Q: The target is a RelE/ParE family toxin of a type II toxin-antitoxin system, from the Terrabacteria group.

Target sequence: MSAWRIKVSHEATSALRRLDRNTQERMKKAIDRLGLDPSPGPGKDIRPVHGVEGLLRLRVGDWRILFTLNKLDREVFILAVRPRGQAYRNT

Starting nanobody, numbered sequentially: QVQLVESGGGLVQPGGSLRLSCVASGFTPDFINANWFRQAPGKEREFVAGVNLYNSYTYYADSVKGRFTVSRDDAKNTVYLQMNSLKPEDTGVYYCKRTILETLEALWGQGTQVTVSS

Folding the sequences together gives this model.
Amino acid sequence: MSAWRIKVSHEATSALRRLDRNTQERMKKAIDRLGLDPSPGPGKDIRPVHGVEGLLRLRVGDWRILFTLNKLDREVFILAVRPRGQAYRNT
Amino acid sequence: QVQLVESGGGLVQPGGSLRLSCVASGFTPDFINANWFRQAPGKEREFVAGVNLYNSYTYYADSVKGRFTVSRDDAKNTVYLQMNSLKPEDTGVYYCKRTILETLEALWGQGTQVTVSS
């Protein structure tokens, strides 16, 4: 069983580059693990985003990584990296 | 502001085909996905099919697999639902739903009526 291919949006790349070095290293490790198994499951920090078809999130400390899957091509697409508890009206 | 407008509905006989369109207009944000939902009279709105706009992965409700196909034309900011082998149970109002990346909020169109009847 091969690892999933990781792609990262320009927005997510920019957000990652602004993080301090220790946080960048934690995020890289988390994204690498995501490439091994991006599925949600019991005891994982991966959950579907409620109300958004096809969107998943991975919790890494004070951050959330928003991503989608292409199961046919075995690809993880990292869309955004955002603070936990970032306020917006419906969440 | 952004608006979604569905079109292409109509009256068709069982076994017929229709193609629905969902056009996004105005100041369009980045969307994560585009989905089709439908609602028959007296029933809850139900998921039909969708596409992930970042990787083009399409997904379908079991009841429409093999009969319906989602496609897109990014130059026209349009997503299509090709409906083949239509059945009376496909009758309903079809809605386009798109989720905005920045806010995770859903935007809905007004709906277009599809009627499959002899």

All structures and effects of sequence changes here are predicted by computation, not measured.

The first mutant changes the binder's tyrosine 57 to arginine and glutamate 102 to leucine. How does it fare?

A: It is predicted to bind far worse than the start. In CDR2, Tyr57 lies against the target's Asn70, Lys71 and Leu72, while Glu102, in CDR3, forms a backbone hydrogen bond with target Arg82. The mutant has no reliable placement, so its contacts are unknown. Added positive charge may suit these basic neighbours poorly, but either swap could be responsible.

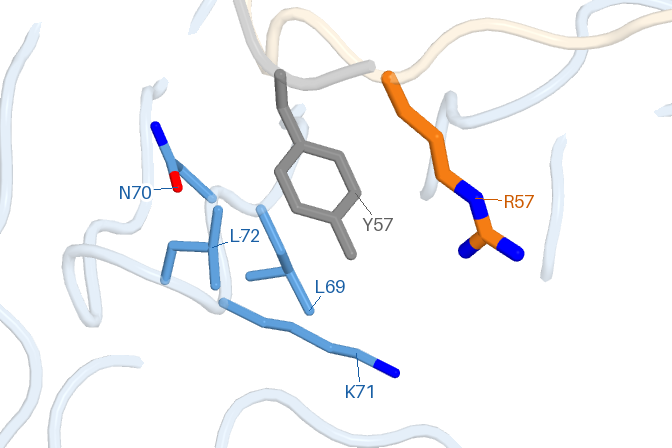
Tyrosine 57 to arginine near target Asn70, Lys71 and Leu72, with the old side chain gray, the new one orange and target residues blue. Throughout, dashed lines are the polar contacts of just the one model drawn; the text goes by what most predictions agree on, which may be fewer bonds.

Q: What about tyrosine 57 to leucine, with glutamate 105 to arginine in CDR3?

A: The pair is predicted to be harmful, and the binding mode becomes uncertain. Glu105 forms a salt bridge with target Arg89 and touches Asn90, so arginine could turn attraction into repulsion. Leucine also offers less surface than Tyr57. The starting design stays.

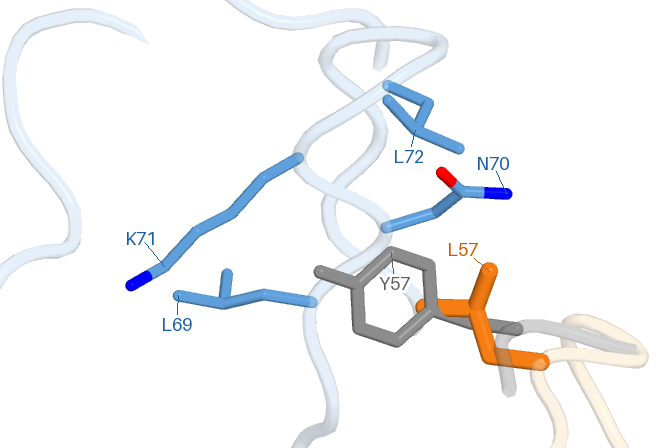
Tyrosine 57 to leucine beside target Asn70, Lys71 and Leu72.

Q: And glutamate 102 to aspartate plus leucine 104 to tyrosine, both in CDR3?

A: This mutant is predicted to bind much worse. Leu104 rests on the target's Leu66 and Tyr88, where a larger, more polar ring may fit badly. Aspartate keeps the charge of Glu102 but shortens its reach. Without a dependable structure for the mutant, both remain suspects.

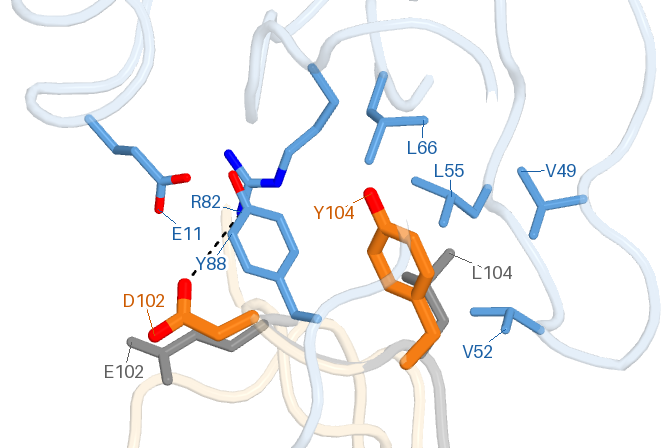
Leucine 104 to tyrosine and glutamate 102 to aspartate, with target Leu66, Arg82 and Tyr88.

Q: What does tyrosine 59 to leucine do in CDR2?

A: The swap is predicted to be helpful, and this mutant becomes the running best. Tyr59 only grazes target Glu53, and leucine makes no consistent contact with the target. The binder's Asn35 also loses its close packing with Glu53. These changes do not explain the gain.

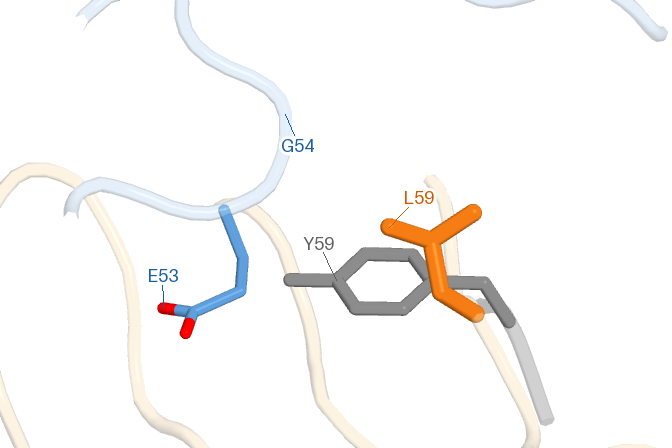
Tyrosine 59 to leucine near target Glu53 and Gly54.

Q: With Leu59 kept, how does isoleucine 32 to tyrosine fare in CDR1?

A: It is predicted to bind worse. Ile32 touches the target's Leu55 and Leu79. Tyrosine keeps those, adds Val52 and Thr68, and hydrogen-bonds to Thr68 and the backbone of Glu53, Gly54 and Leu55. However, the binder's Asn33 and Phe37 lose their contacts with Glu53, and its Asn52 no longer nestles against Thr68. The ring seems to gain contacts at its neighbours' expense.

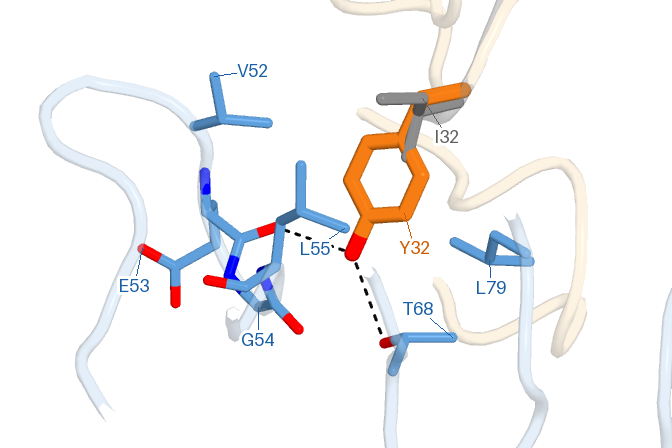
Isoleucine 32 to tyrosine among target Val52, Glu53, Leu55, Thr68 and Leu79.

Q: Suppose asparagine 55 goes to threonine in CDR2, and threonine 99 to asparagine in CDR3?

A: Together they are predicted to be helpful, giving a new running best. Asn55 was hydrogen-bonded to target Thr68. Threonine instead sits against target Asn70 and Phe77 and makes a backbone hydrogen bond with Asn70. Asn99 keeps the old threonine's contact with target Val52 and adds a hydrogen bond to the Gly51 backbone, while binder Ile32 also reaches Val52. A methyl beside a ring and an amide beside exposed backbone both make sense, but the credit cannot be divided.

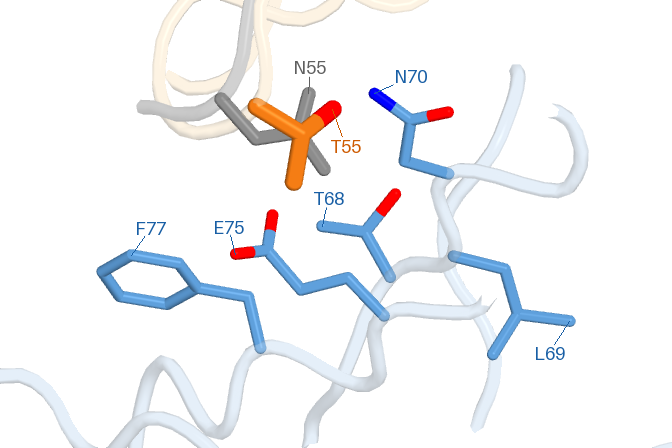
Asparagine 55 to threonine near target Thr68, Asn70 and Phe77.

Q: Building on that, what about glutamate 102 to tryptophan?

A: The mutant is predicted to bind worse. The backbone hydrogen bond with target Arg82 survives, and the ring adds contacts with target Glu11 and Asn90. Losing a negative charge near Arg82 may outweigh them, although Glu102 shows no salt bridge there.

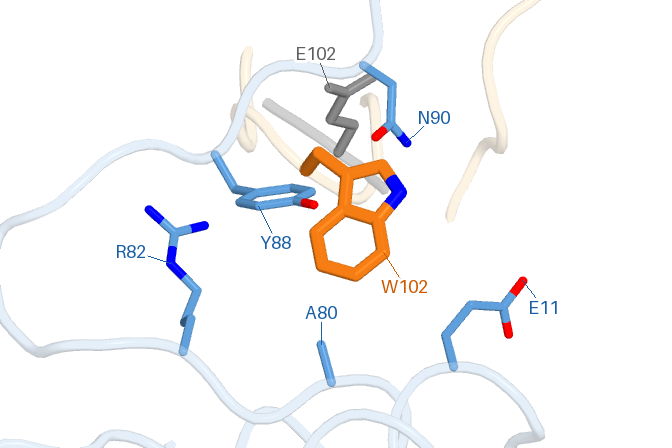
Glutamate 102 to tryptophan with target Glu11, Arg82 and Asn90.

Q: How about asparagine 33 to tyrosine in CDR1?

A: That is predicted to be very harmful. Asn33 hydrogen-bonds to the backbone of target Glu53, whereas the tyrosine mutant cannot be placed with confidence. A bulky ring may not fit so close to that target loop.

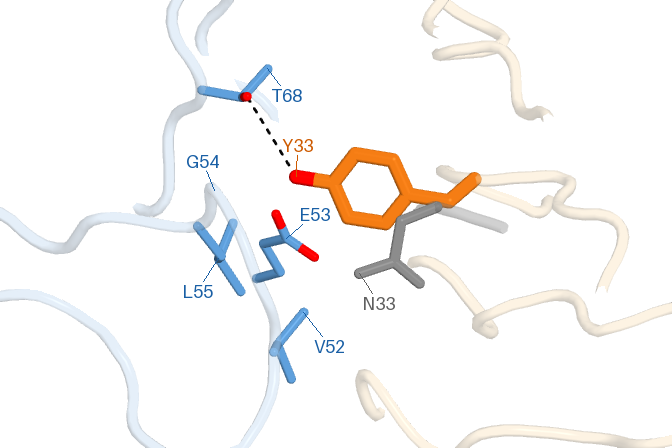
Asparagine 33 to tyrosine beside target Val52, Glu53 and Gly54.

Q: And asparagine 99 to tyrosine?

A: This mutant is predicted to bind far worse, with no trustworthy arrangement on the target. Asn99 bonds to the backbone of target Gly51 and touches Val52. Threonine and asparagine both fit here, which suggests room for only a small side chain.

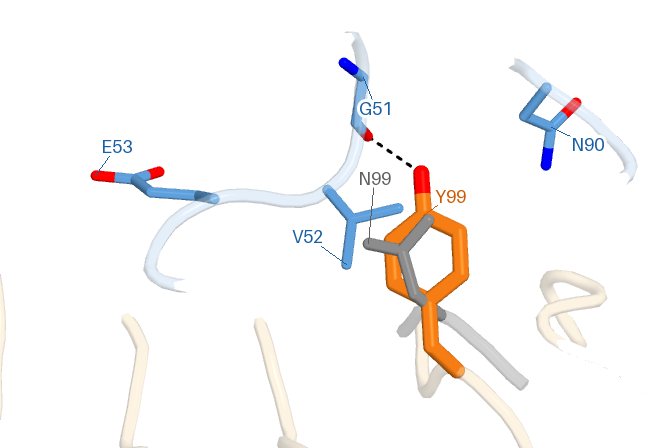
Asparagine 99 to tyrosine near target Gly51 and Val52.

Q: What happens with tyrosine 54 to methionine in CDR2?

A: The swap is predicted to be strongly harmful. Methionine touches the same target residues as tyrosine, Phe77 and Leu79, though binder Ile32 loses target Leu55. The contacts hardly account for so large a drop. A flat, rigid ring may cover this hydrophobic patch better than a flexible chain.

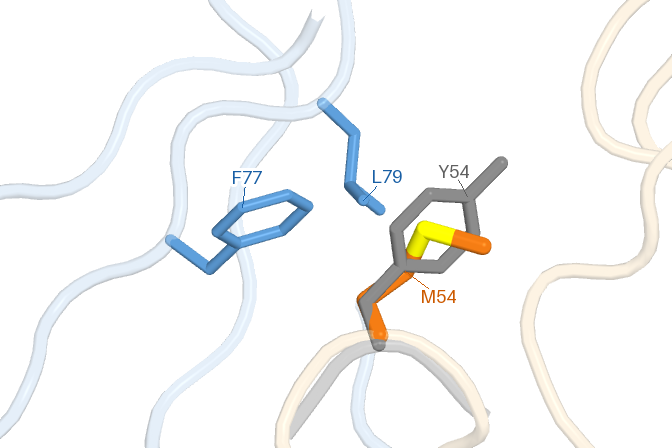
Tyrosine 54 to methionine against target Phe77 and Leu79.

Q: What of asparagine 35 to leucine in CDR1, with tyrosine 57 to phenylalanine?

A: The combination is predicted to bind worse. Leu35 still touches target Glu53 but cannot replace asparagine's hydrogen bond to it. Phe57 keeps target Asn70 and Leu72 but loses Lys71. The binder also loses Ile32's contact with Leu55, Phe37's with Glu53 and Thr55's backbone bond with Asn70. A greasy group beside a carboxylate is a plausible cost, though it is not tested alone.

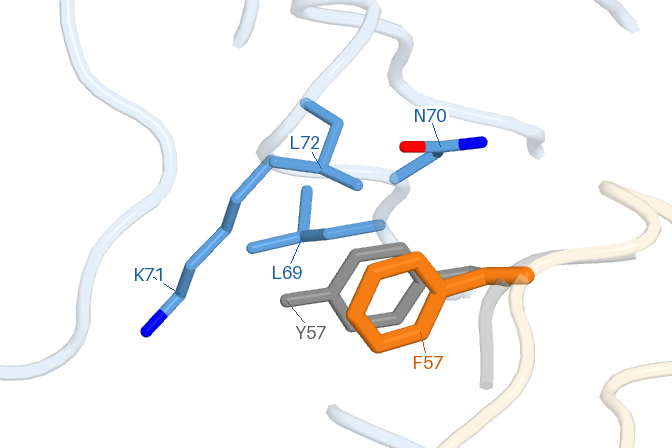
Tyrosine 57 to phenylalanine beside target Asn70, Lys71 and Leu72.

Q: How do asparagine 52 to arginine in CDR2 and leucine 101 to tyrosine in CDR3 fare?

A: They are predicted to be helpful, and the running best takes both. Arg52 keeps asparagine's packing against target Thr68 and trades a hydrogen bond with that residue for one with the Leu69 backbone. Tyr101 retains leucine's contact with target Leu79 and backbone bond with Arg82, adding contacts with Glu11 and Ala80 and a hydrogen bond to the Leu79 backbone. Binder Tyr54 now touches target Ser9 and hydrogen-bonds to Glu11.

Some contacts go: binder Ile32 leaves Leu55, and Asn33 and Thr55 lose their bonds to Glu53 and Asn70. Both new side chains are long enough to reach backbone on the target's strands, which may explain the shared gain.

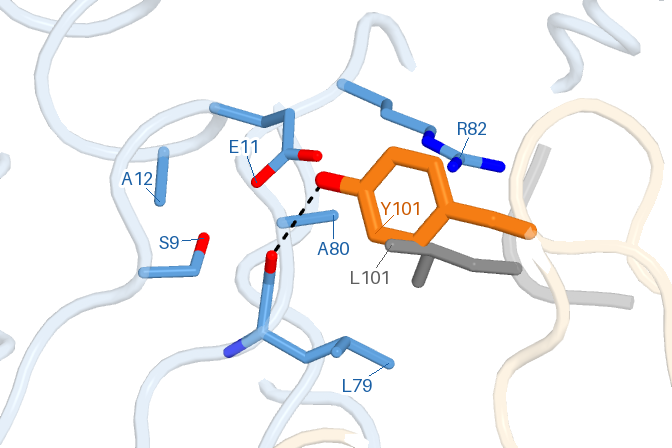
Leucine 101 to tyrosine among target Glu11, Leu79, Ala80 and Arg82.

Q: From there, what does glutamate 102 to proline do?

A: It is predicted to bind worse, although the backbone bond with target Arg82 remains. Binder Arg52 shifts from target Thr68 to Gly54, and binder Tyr54 loses Ser9. That binder Asn33 and Asn35 regain contacts with Glu53, and Asp30 moves away from the like-charged target Glu11, does not compensate. Lost charge or a stiffened CDR3 could be the cause.

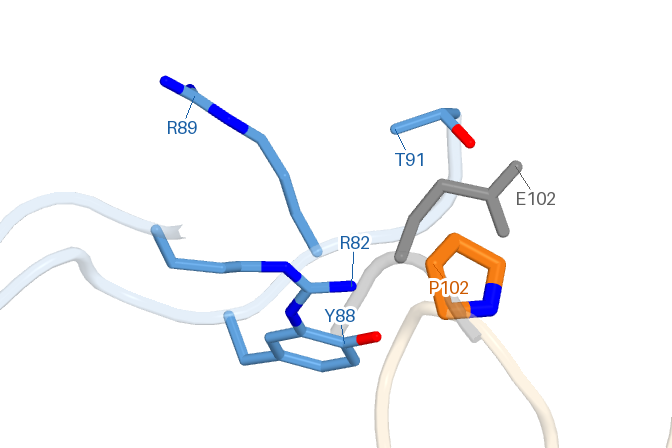
Glutamate 102 to proline near target Arg82, Tyr88 and Arg89.

Q: And arginine 52 to glycine with leucine 104 to valine?

A: The pair is predicted to be very harmful, leaving the complex poorly defined. Glycine removes the side chain that reaches target Thr68 and Leu69, and valine may be too short to meet target Leu66 as Leu104 does. Either loss could matter.

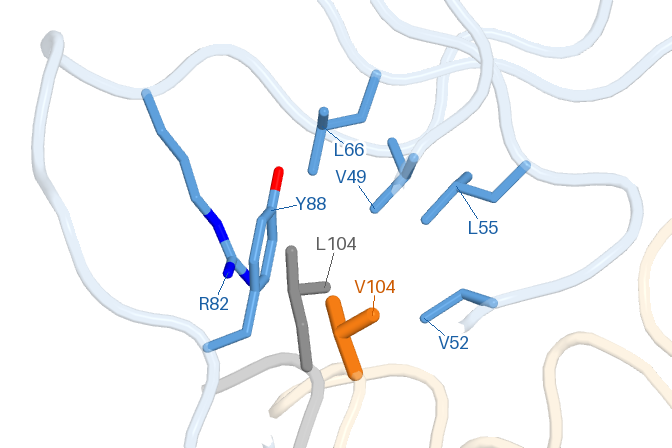
Leucine 104 to valine near target Val52, Leu55 and Leu66.

Q: What about tyrosine 54 to leucine with threonine 55 to phenylalanine?

A: This mutant is predicted to bind much worse. Of the target's Ser9, Glu11, Phe77 and Leu79, Leu54 keeps only Leu79, and the hydrogen bond to Glu11 disappears. Phe55 spreads from Phe77 onto Ser9 and Leu79, and binder Tyr57 also reaches Phe77. Meanwhile, binder Arg52 leaves Thr68 and Leu69 for the Glu53 backbone, and Tyr101 loses its packing with Leu79. A ring next door apparently cannot stand in for Tyr54.

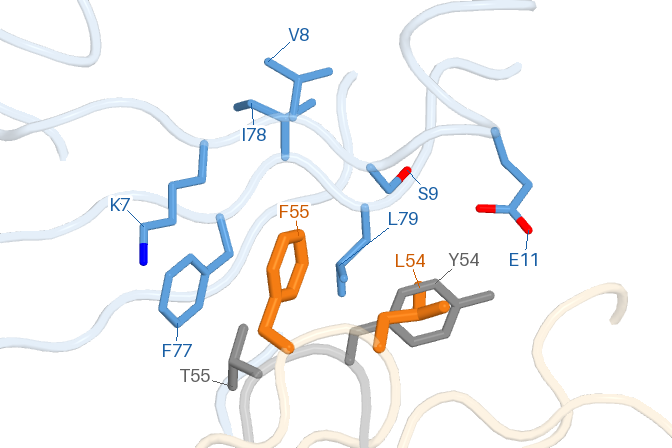
Tyrosine 54 to leucine and threonine 55 to phenylalanine, with target Ser9, Glu11, Phe77 and Leu79.

Q: How does tyrosine 101 to proline fare with leucine 104 to valine?

A: They are predicted to be severely harmful, and no credible complex emerges. Proline removes the ring that meets target Glu11, Leu79 and Ala80, and its lack of an amide hydrogen could disturb backbone pairing with Arg82. Valine again shortens the reach toward target Leu66, so proline cannot be singled out.

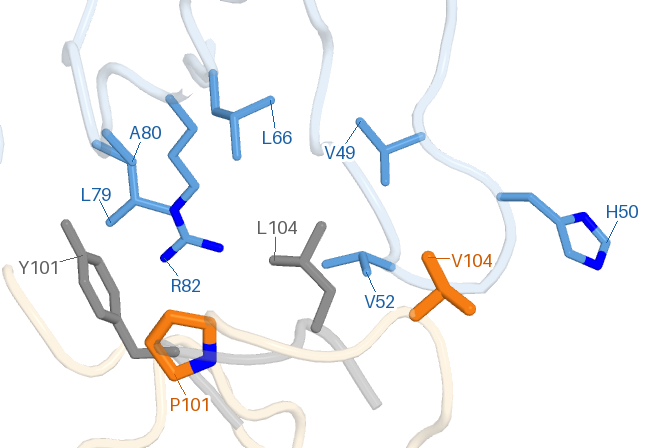
Tyrosine 101 to proline and leucine 104 to valine, laid onto the earlier design's pose near target Leu66, Leu79 and Arg82.

Q: What if arginine 52 goes to tyrosine and leucine 104 to phenylalanine?

A: The mutant is predicted to bind worse. Tyr52 keeps target Thr68 and touches Gly54, but bonds to the backbone of Glu53 and Leu55 instead of Leu69. Phe104 extends beyond target Leu66 to Val49, Val52, Leu55 and Arg82. The added contacts do not explain the decline, though the lost Leu69 bond may contribute.

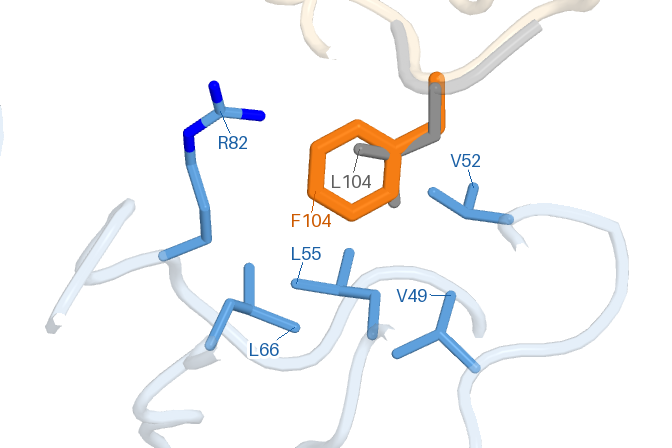
Leucine 104 to phenylalanine among target Val49, Val52, Leu55, Leu66 and Arg82.

Q: And asparagine 35 to arginine with glutamate 102 to glutamine?

A: These are predicted to be highly harmful. Arg35 touches target Glu53 without asparagine's hydrogen bond, while Gln102 keeps the backbone bond with target Arg82. Binder Arg52 leaves Thr68 for a salt bridge with Glu53, and Leu104 gains target Leu55. Binder Phe37 loses Glu53, and Lys97 loses its bond to the Gly51 backbone. Arginine may crowd this loop, though the charge lost at 102 could also count.

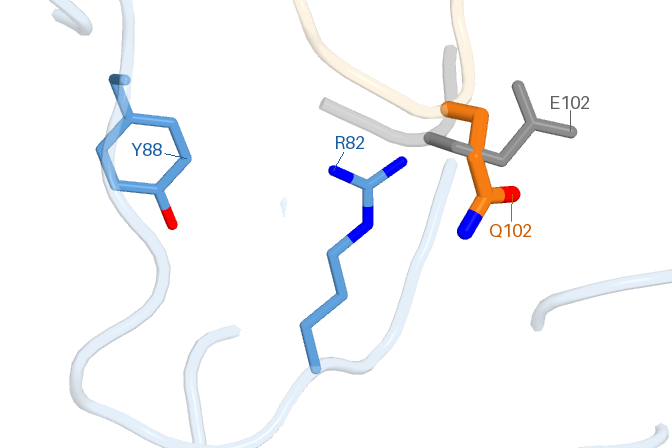
Glutamate 102 to glutamine near target Arg82 and Tyr88.

Q: Which design is best overall?

A: The one carrying asparagine 52 to arginine, asparagine 55 to threonine, tyrosine 59 to leucine, threonine 99 to asparagine and leucine 101 to tyrosine. It is predicted to bind far better than the start, with a confidently modelled interface.

Its sequence: QVQLVESGGGLVQPGGSLRLSCVASGFTPDFINANWFRQAPGKEREFVAGVRLYTSYTLYADSVKGRFTVSRDDAKNTVYLQMNSLKPEDTGVYYCKRNIYETLEALWGQGTQVTVSS

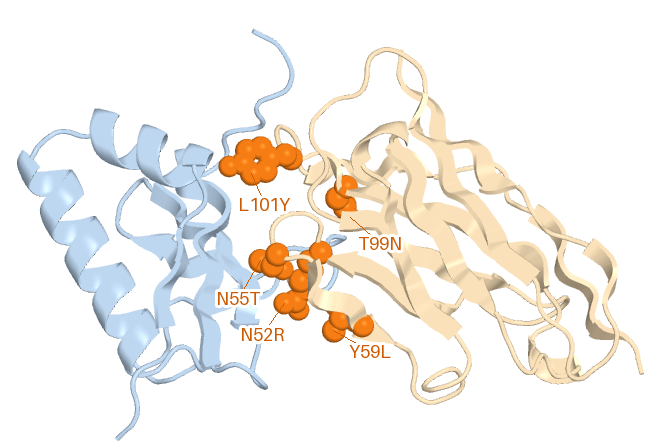
The whole final complex, with the target pale blue, the binder pale orange and side chains that differ from the start as orange spheres.

Q: What does this target want from a binder?

A: The predictions favor tyrosines at binder positions 54 and 101, covering the target's strands around Phe77, Leu79 and Ala80 and reaching the helix at Glu11. Nearby, they favor a long hydrogen-bond donor, Arg52, toward target Leu69, a small Thr55 against Phe77, and Leu104 on Leu66, though these positions change only in paired swaps.

For the target loop from Gly51 to Glu53, they favor compact polar residues at binder positions 33, 35 and 99, with Ile32 against Val52, framework Phe37 against Glu53, and Lys97 supplying a salt bridge to Glu53. Leucine is preferred to tyrosine at 59, and no tested replacement improves on Tyr57 or Glu102.

They disfavor bulky rings at binder positions 32, 33 and 99, removing the ring at 54, and giving up Glu102. Extra contacts at one position are a poor guide, especially when neighbouring residues lose theirs.